A tyrosine sits on a loop of our target, a YdhG-like domain-containing protein from Microbacteriaceae, and two helices of an 84-residue minibinder gather around its ring. Nearby, the target offers greasy methionines, exposed backbone and several positive charges.

Target sequence: MAHEVSDYLETLTEPTRGRIAALYDEVRRLAPEATEGVSYGMPSLLYRGKGLFSVMSTKKHIGVYPHGNLGELATDVTEAGLGSTTGAIHLREGDMLPPELLARFVERRIAQIDEAR

Starting binder: MNKEEYLKLAKEYLKNYPISLSEVEDKLMNGEELTPEEEEFFDSFLVALEALFKKNSEAKDLSDEELYEIVKEIREEEYKKKKQ

Predicted starting complex, target first:
């Protein structure tokens, strides 16, 4: 039974737990066949056994890992006023990942996974 | 490509990154900040694994976790050697 994301959420306190739970809930809505698991050592939603979406918290920020590199969407992250690395989006206190941009990352990752098959 | 071939490719990619994957995993699970070097390594590692998957249809049969554990085992062995 896969509970990795749910178990991770139970380790967090509010408001961080709620912020992260909302991100995972939106991804589940966009990709209802996704399952909980582990990808690259992180709790993750999986699509066809591959990492679809991971979110974890640090002292400094919430790290969002949409997998498959940010790529062409990195500019959109910057334009939304968010910090990022090659593979992660950083959400500080008060930052919000725009839902439309989240949907674009999810759709892109699904396509990447399907094309690799 | 069989498991041994994946291990060889992973070794070549990872030999220049003296970062412990186990330590990175522990930091992430404990909510600790990664150093810039740890973040770059972790991001690059994910990208390299994705590239290996895209170029090899047989790699599609390994889950992310299976590939990650194989590569982590290699990386931790190399890390221990450099620390000694």
């Amino acid at each position: 039974m896969a509970h990795e994301v749910s178990d991770y959420l139970e380790t967090l306190t509010e408001p961080t737990r709620g912020r992260i739970a909302a991100l995972y809930d939106e991804v589940r809505r966009l990709a209802p066949e996704a399952t909980e698991g582990v990808s690259y050592g992180m709790p993750s939603l999986l699509y066809r056994g591959k990492g679809l979406f991971s979110v974890m918290s640090t002292k400094k920020h919430i790290g969002v890992y949409p997998h498959g590199n940010l790529g062409e969407l990195a500019t959109d992250v910057t334009e939304a006023g968010l910090g990022s690395t090659t593979g992660a989006i950083h959400l500080r206190e008060g930052d919000m990942l725009p839902p439309e941009l989240l949907a674009r990352f999810v759709e892109r990752r699904i396509a990447q996974i399907d094309e690799a098959r | 490509m069989n498991k041994e071939e994946y291990l060889k490719l992973a070794k070549e990619y990872l030999k220049n990154y003296p970062i412990s994957l186990s330590e990175v995993e522990d930091k992430l699970m404990n909510g600790e900040e990664l150093t810039p070097e740890e973040e770059e390594f972790f991001d690059s590692f994910l990208v390299a694994l994705e590239a290996l998957f895209k170029k090899n249809s047989e790699a599609k049969d390994l889950s992310d976790e299976e590939l990650y554990e194989i590569v982590k085992e290699i990386r931790e062995e190399e890390y221990k050697k450099k620390k000694q």

That tyrosine is the target's Y40. Each step below makes one or more substitutions in the binder and compares the result with the running best, initially the starting design. All structures and binding effects here are computed predictions, not experimental measurements.

## Step 1: L28A/F42Y/L49Y

The binder's L28 rests on target M56, its F42 on target M42 and Y65, and its L49 on target Y40. Does L28A/F42Y/L49Y lose affinity?

Prediction: Yes, affinity is lost. No reliable bound structure emerges. Shortening L28 or adding a hydroxyl to F42 may spoil hydrophobic packing, but the effects cannot be separated here.

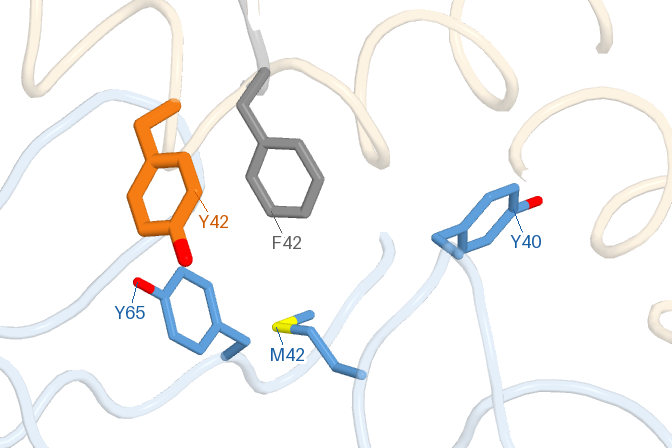
F42Y, with the old side chain in gray, the new in orange, and target Y40, M42 and Y65 in blue. Here and below, any dashes link polar atoms that lie close in one sampled model; some don't hold up in repeat predictions, and the text doesn't count them.

## Step 2: E32L/F42I/D43V

Binder E32 grazes target T58, binder F42 lies against target M42 and Y65, and binder D43 hydrogen-bonds to the target's T85–G87 loop. What verdict would you give E32L/F42I/D43V?

Prediction: Unfavourable; binding goes down. The binder's placement becomes uncertain. Adjacent beta-branched residues may strain helix 3, and valine cannot make aspartate's hydrogen bonds.

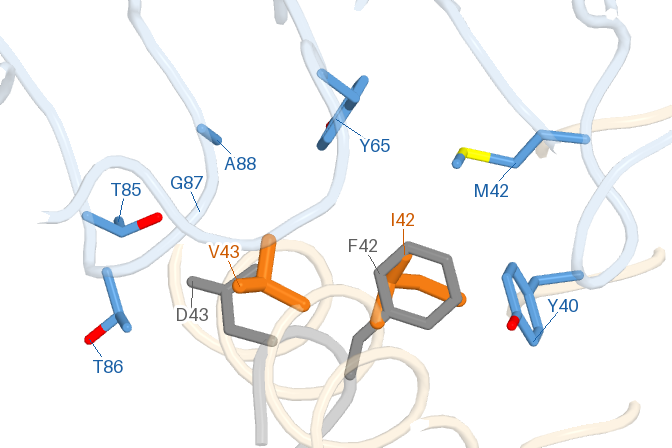
D43V and F42I beside target M42, Y65 and T85–A88.

## Step 3: L49Y

Binder L49, in helix 3, leans on target Y40. What is the expected affinity change for L49Y alone?

Prediction: None to speak of. The new ring still meets target Y40, and binder F53 gains contact with target K50. There seems to be room for a larger residue without clear reward, so leucine stays.

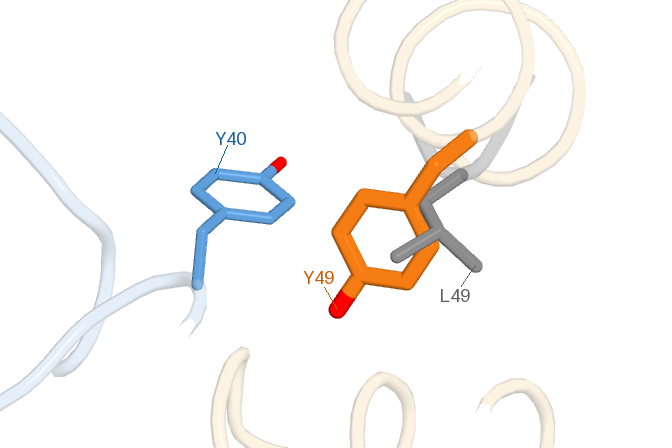
L49Y next to target Y40.

## Step 4: Y68F

In helix 4, binder Y68 covers target Y40 and G41. Does Y68F, which removes only the hydroxyl, bind more tightly or more loosely than the running best?

Prediction: More loosely. The complex is no longer modelled with confidence. The hydroxyl had no evident hydrogen bond to the target, so the contacts leave this unexplained.

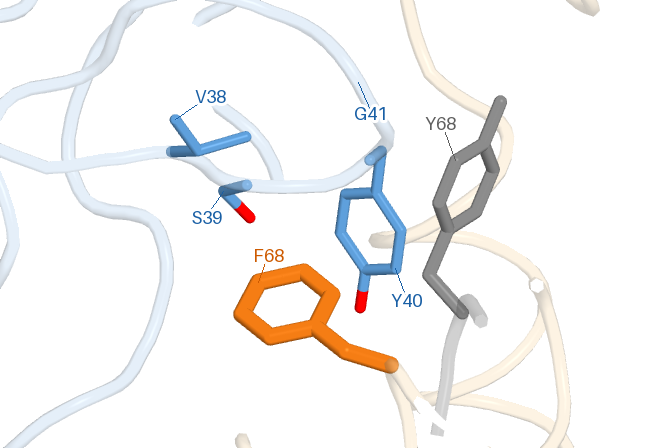
Y68F laid onto the earlier design's pose, with target V38–G41.

## Step 5: P36D

Binder P36, early in helix 3, has no steady target partner. Does P36D lose affinity?

Prediction: Yes, affinity drops. Aspartate usually suits the start of a helix, but no dependable pose appears, and the cause is unclear.

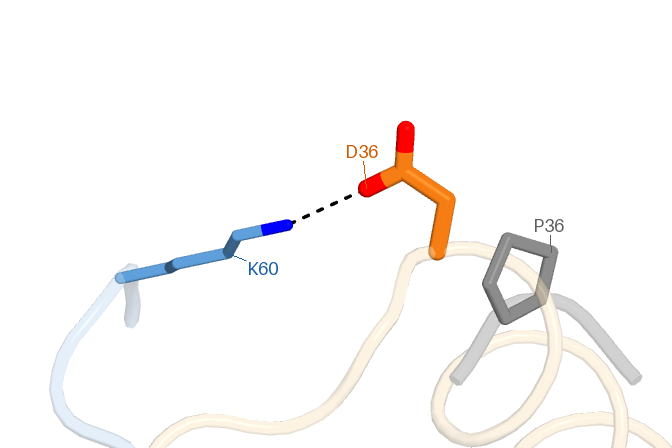
P36D with target K60.

## Step 6: G31T/F42E/D64W

Binder G31 makes a backbone hydrogen bond with target K59, and binder F42 touches target M42 and Y65. Binder D64 hydrogen-bonds to target S39 and G51 and forms a salt bridge with target K50. What is your verdict on G31T/F42E/D64W?

Prediction: Unfavourable; binding weakens. With no trustworthy structure, each substitution is a suspect: threonine restricts a loop, glutamate puts charge on a greasy patch, and tryptophan displaces a polar network.

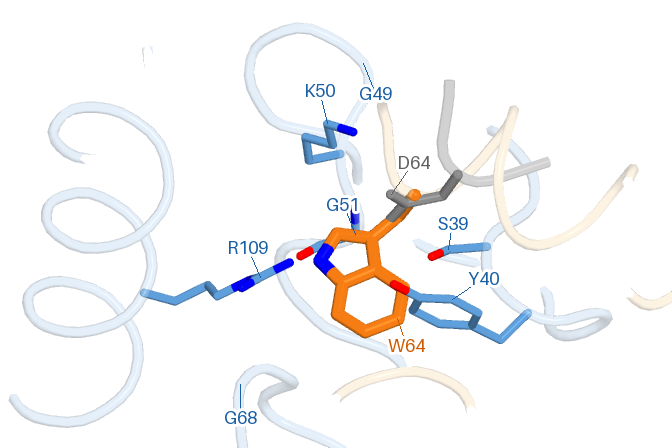
D64W laid onto the earlier design's pose, near target S39, K50, G51 and R109.

## Step 7: L46I/K60Q/Y68F

The binder's L46 and Y68 both touch target Y40, while its own K60 brushes target R117. What affinity change do you expect from L46I/K60Q/Y68F?

Prediction: A decrease. The binding geometry is unresolved. Y68F was unfavourable alone and could be enough to explain it.

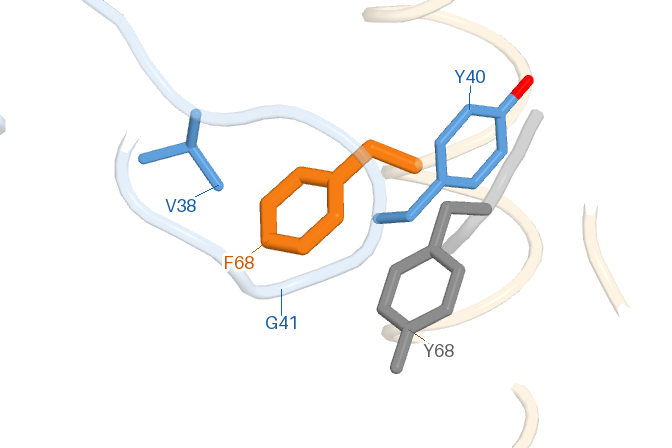
Y68F beside target V38, Y40 and G41.

## Step 8: E65Y

Binder E65, in helix 4, sits against target V38. Would you say E65Y binds more tightly or more loosely than the running best?

Prediction: Neither; it binds about as well. The tyrosine finds no lasting contact, suggesting that glutamate's packing contributed little. It is not carried forward.

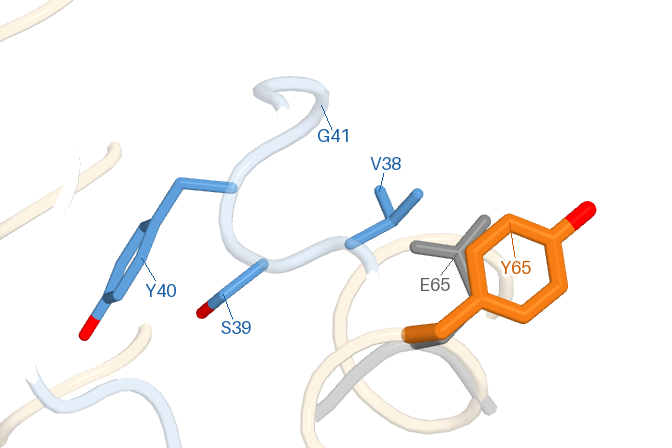
E65Y with target V38–G41.

## Step 9: E65F

Phenylalanine now replaces the same binder glutamate beside target V38. Does E65F lose affinity?

Prediction: Yes, affinity is lost. No convincing pose is found. Since tyrosine was tolerated, size is an unlikely cause; this position may prefer some polarity.

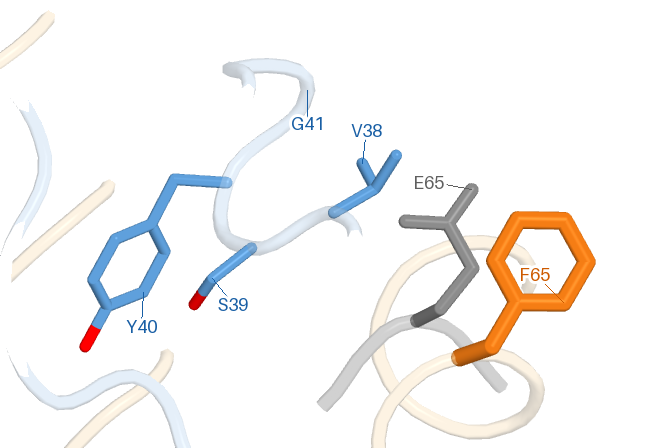
E65F with target V38–G41.

## Step 10: L28F

Binder L28, in helix 2, nestles against M56 on a target strand. What verdict would you give L28F?

Prediction: Unfavourable; binding goes down. The binder cannot be placed reliably. A rigid ring may fit poorly where leucine sat, although both are hydrophobic.

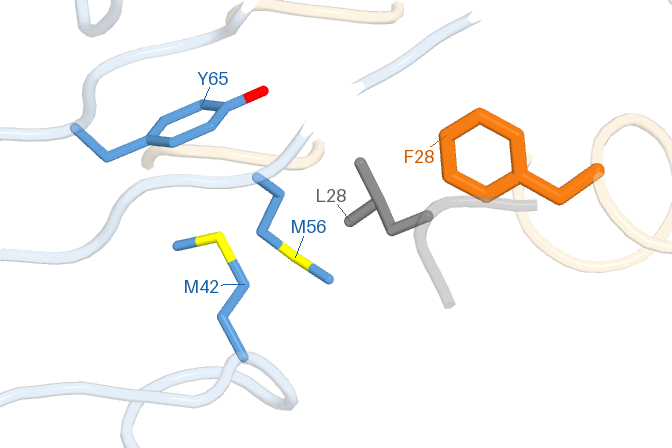
L28F laid onto the earlier design's pose, with target M42, M56 and Y65.

## Step 11: M29S

Next door, binder M29 reaches target P43 and M56. What is the expected affinity change for M29S?

Prediction: A decrease. The modelled complex is doubtful. Serine is probably too short and polar to cover this nonpolar surface.

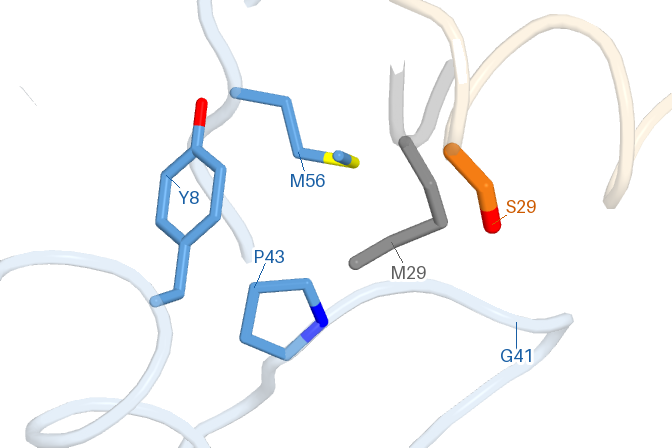
M29S near target Y8, G41, P43 and M56.

## Step 12: P36D/L46V/E65Q

Binder P36 lacks a steady contact, binder L46 touches target Y40, and binder E65 touches target V38. Does P36D/L46V/E65Q bind more tightly or more loosely than the running best?

Prediction: Far more tightly, and it becomes the running best. Binder D36 forms a salt bridge with target K60, and binder V46 stays against target Y40. Binder Q65 keeps the V38 contact and hydrogen-bonds to the backbone of target Y40 and G41. Meanwhile, binder D43 loses its bond to target G87.

Glutamine's amide can donate as well as accept hydrogen bonds, which plausibly suits exposed backbone better than glutamate does. Still, no single substitution can take the credit, and P36D alone was unfavourable.

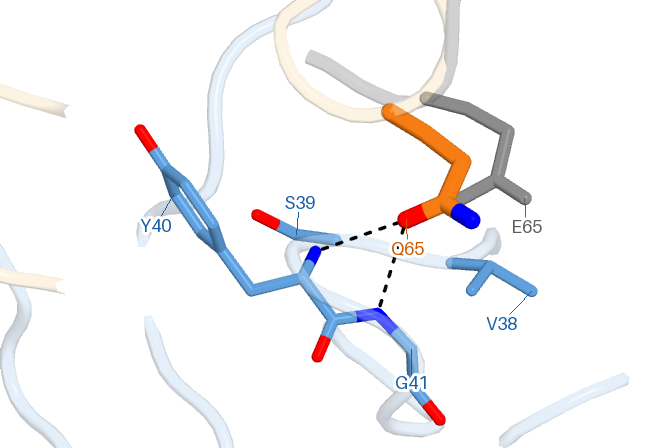
E65Q alongside target V38–G41.

## Step 13: E50D

Binder E50, in helix 3, hydrogen-bonds to target Y40 and pairs with the charge of target R109. Does E50D lose affinity?

Prediction: Yes, affinity falls. Aspartate keeps both interactions and also touches target G68, so the contacts give no clear explanation. Its shorter reach or weaker preference for helices may be the cost.

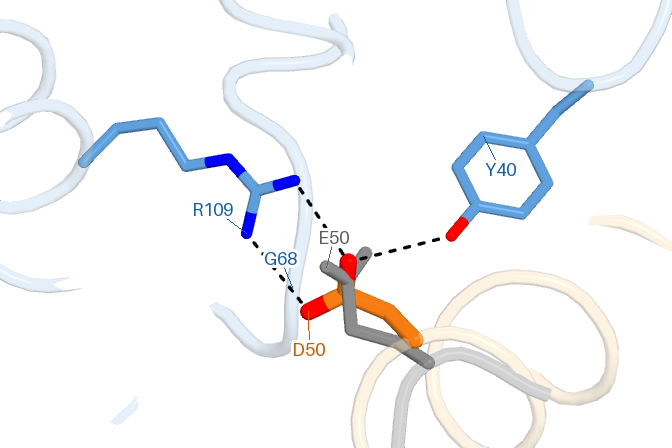
E50D among target Y40, G68 and R109.

## Step 14: D43Y

Binder D43, in helix 3, now touches and hydrogen-bonds to target T85. What is your verdict on D43Y?

Prediction: Favourable; binding goes up, and D43Y joins the running best. The ring settles against target M42, Y65 and A88. Binder L28 gains contact with target M42 and binder E40 hydrogen-bonds to target T86, while binder F42 leaves target Y65.

Covering this hydrophobic patch is probably worth more than the lost hydrogen bond. The valine of step 2 may have been too short to do so, though it came with other substitutions.

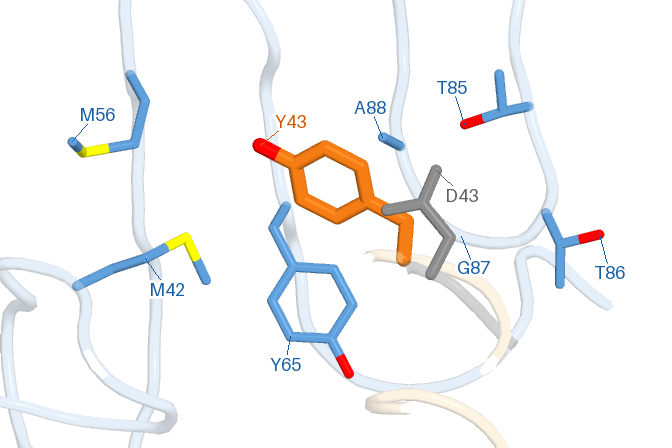
D43Y with target M42, Y65 and T85–A88.

## Step 15: L34M/E50D/K54E

Binder L34 skims target T58 and K60, binder E50 engages target Y40 and R109, and binder K54 just reaches target Q112. What affinity change do you expect from L34M/E50D/K54E?

Prediction: A large decrease. No credible pose remains. E50D, unfavourable alone, likely contributes, but the roles of its companions are unknown.

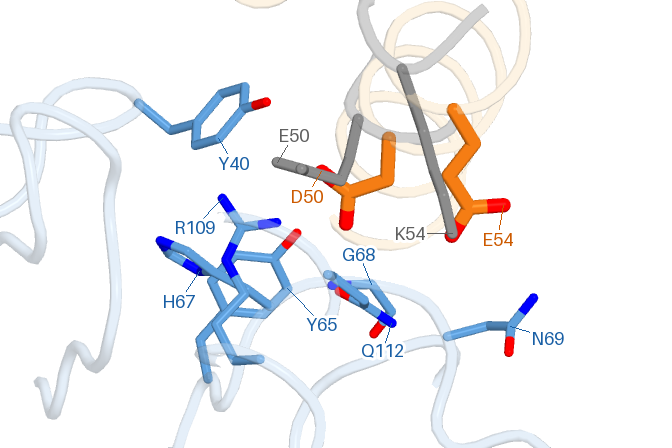
E50D and K54E laid onto the earlier design's pose, near target Y40, R109 and Q112.

## Step 16: Y68F

Binder Y68 still lies over target Y40 and G41. In this updated setting, does Y68F bind more tightly or more loosely than the running best?

Prediction: Far more loosely. The pose is again uncertain. Losses in both backgrounds suggest that the hydroxyl matters, though its role is not visible.

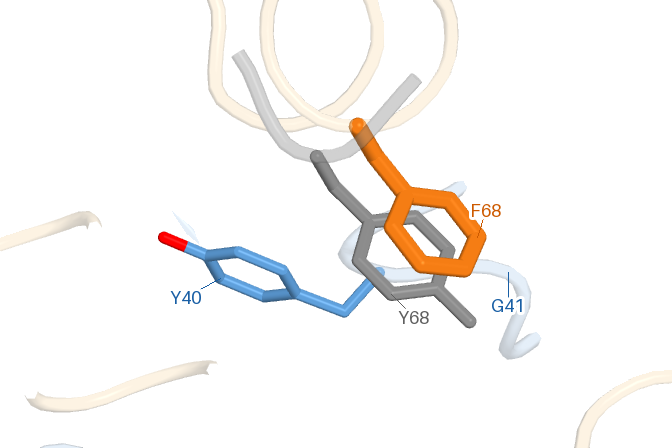
Y68F with target Y40 and G41.

## Step 17: Y68I

Isoleucine removes that same binder ring from target Y40 and G41 altogether. Does Y68I lose affinity?

Prediction: Yes, a great deal. The binder finds no well-defined position. A branched side chain probably cannot mimic tyrosine's flat face and polar tip.

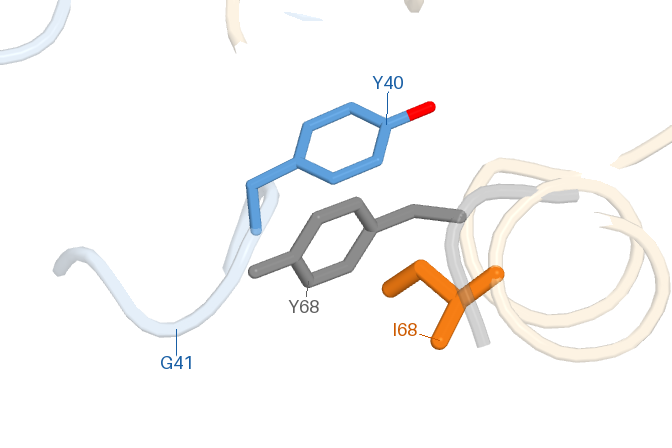
Y68I with target Y40 and G41.

## Step 18: S44D

Binder S44, in helix 3, tucks against target T86. What verdict would you give S44D?

Prediction: Strongly unfavourable; binding drops sharply. There is no reliable structure to inspect. Aspartate may crowd the contact or repel binder E40, one helical turn away.

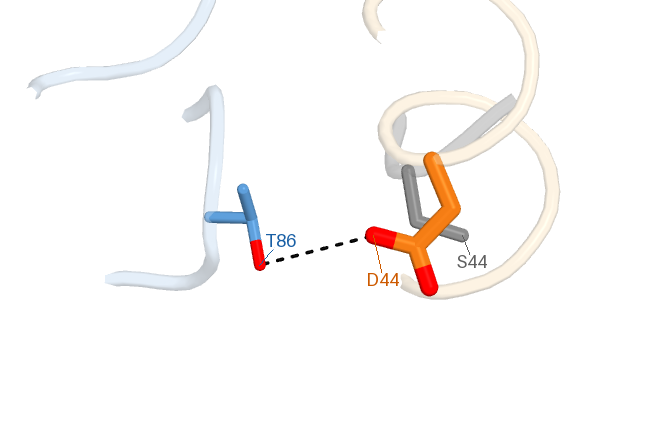
S44D beside target T86.

## Step 19: E5N

Binder E5, in helix 1, makes no consistent contact with the target. What is the expected affinity change for E5N?

Prediction: A large decrease. Confidence in the pose disappears, which interface contacts cannot explain. Asparagine is a poor helix former, so an effect on the binder's own fold is possible.

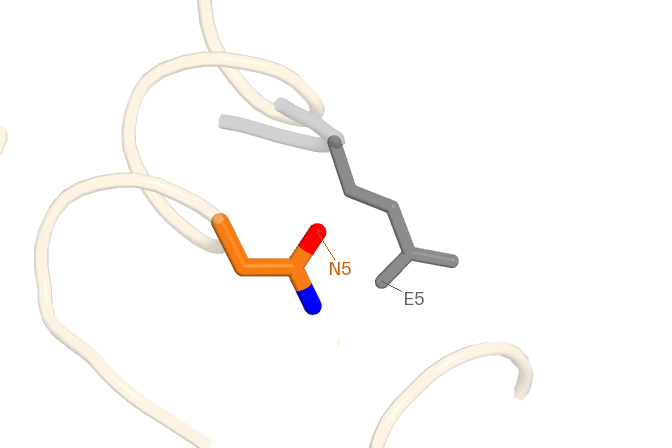
E5N laid onto the earlier design's pose, with no target residue close enough to draw.

## What this target wants

The best design overall carries P36D/D43Y/L46V/E65Q. Its interface is modelled confidently, and it is predicted to bind far better than the start.

Final binder: MNKEEYLKLAKEYLKNYPISLSEVEDKLMNGEELTDEEEEFFYSFVVALEALFKKNSEAKDLSDQELYEIVKEIREEEYKKKKQ

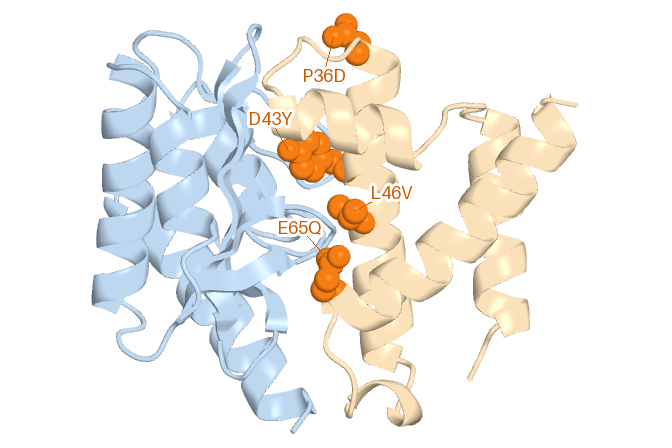
The final complex, with the target pale blue, the binder pale orange, and side chains that differ from the start as orange spheres.

The predictions favour surrounding the target's Y40 loop with both packing and polar partners. The binder's V46, L49 and F53 supply hydrophobic surface, and its position 68 prefers tyrosine to phenylalanine or isoleucine. Binder E50, better than a shorter aspartate, links target Y40 and R109, while binder D64 bonds to target S39, G51 and R109. Binder Q65 hydrogen-bonds to the loop's backbone, though its benefit is seen only together with binder V46 and D36, the latter paired with target K60.

At the target's M42, P43, M56 and Y65 patch, the predictions favour well-fitted hydrophobic and aromatic side chains: the binder's L28, M29, F42 and Y43. Around the rim, binder G31 meets the backbone of target K59, binder E39 bonds to target H61 and H90, and binder E40 and the small S44 meet target T86.

The predictions argue against phenylalanine at binder positions 28 and 65, serine at 29 and aspartate at 44. They also caution that a residue with no target contact, such as binder E5, is not necessarily free to change.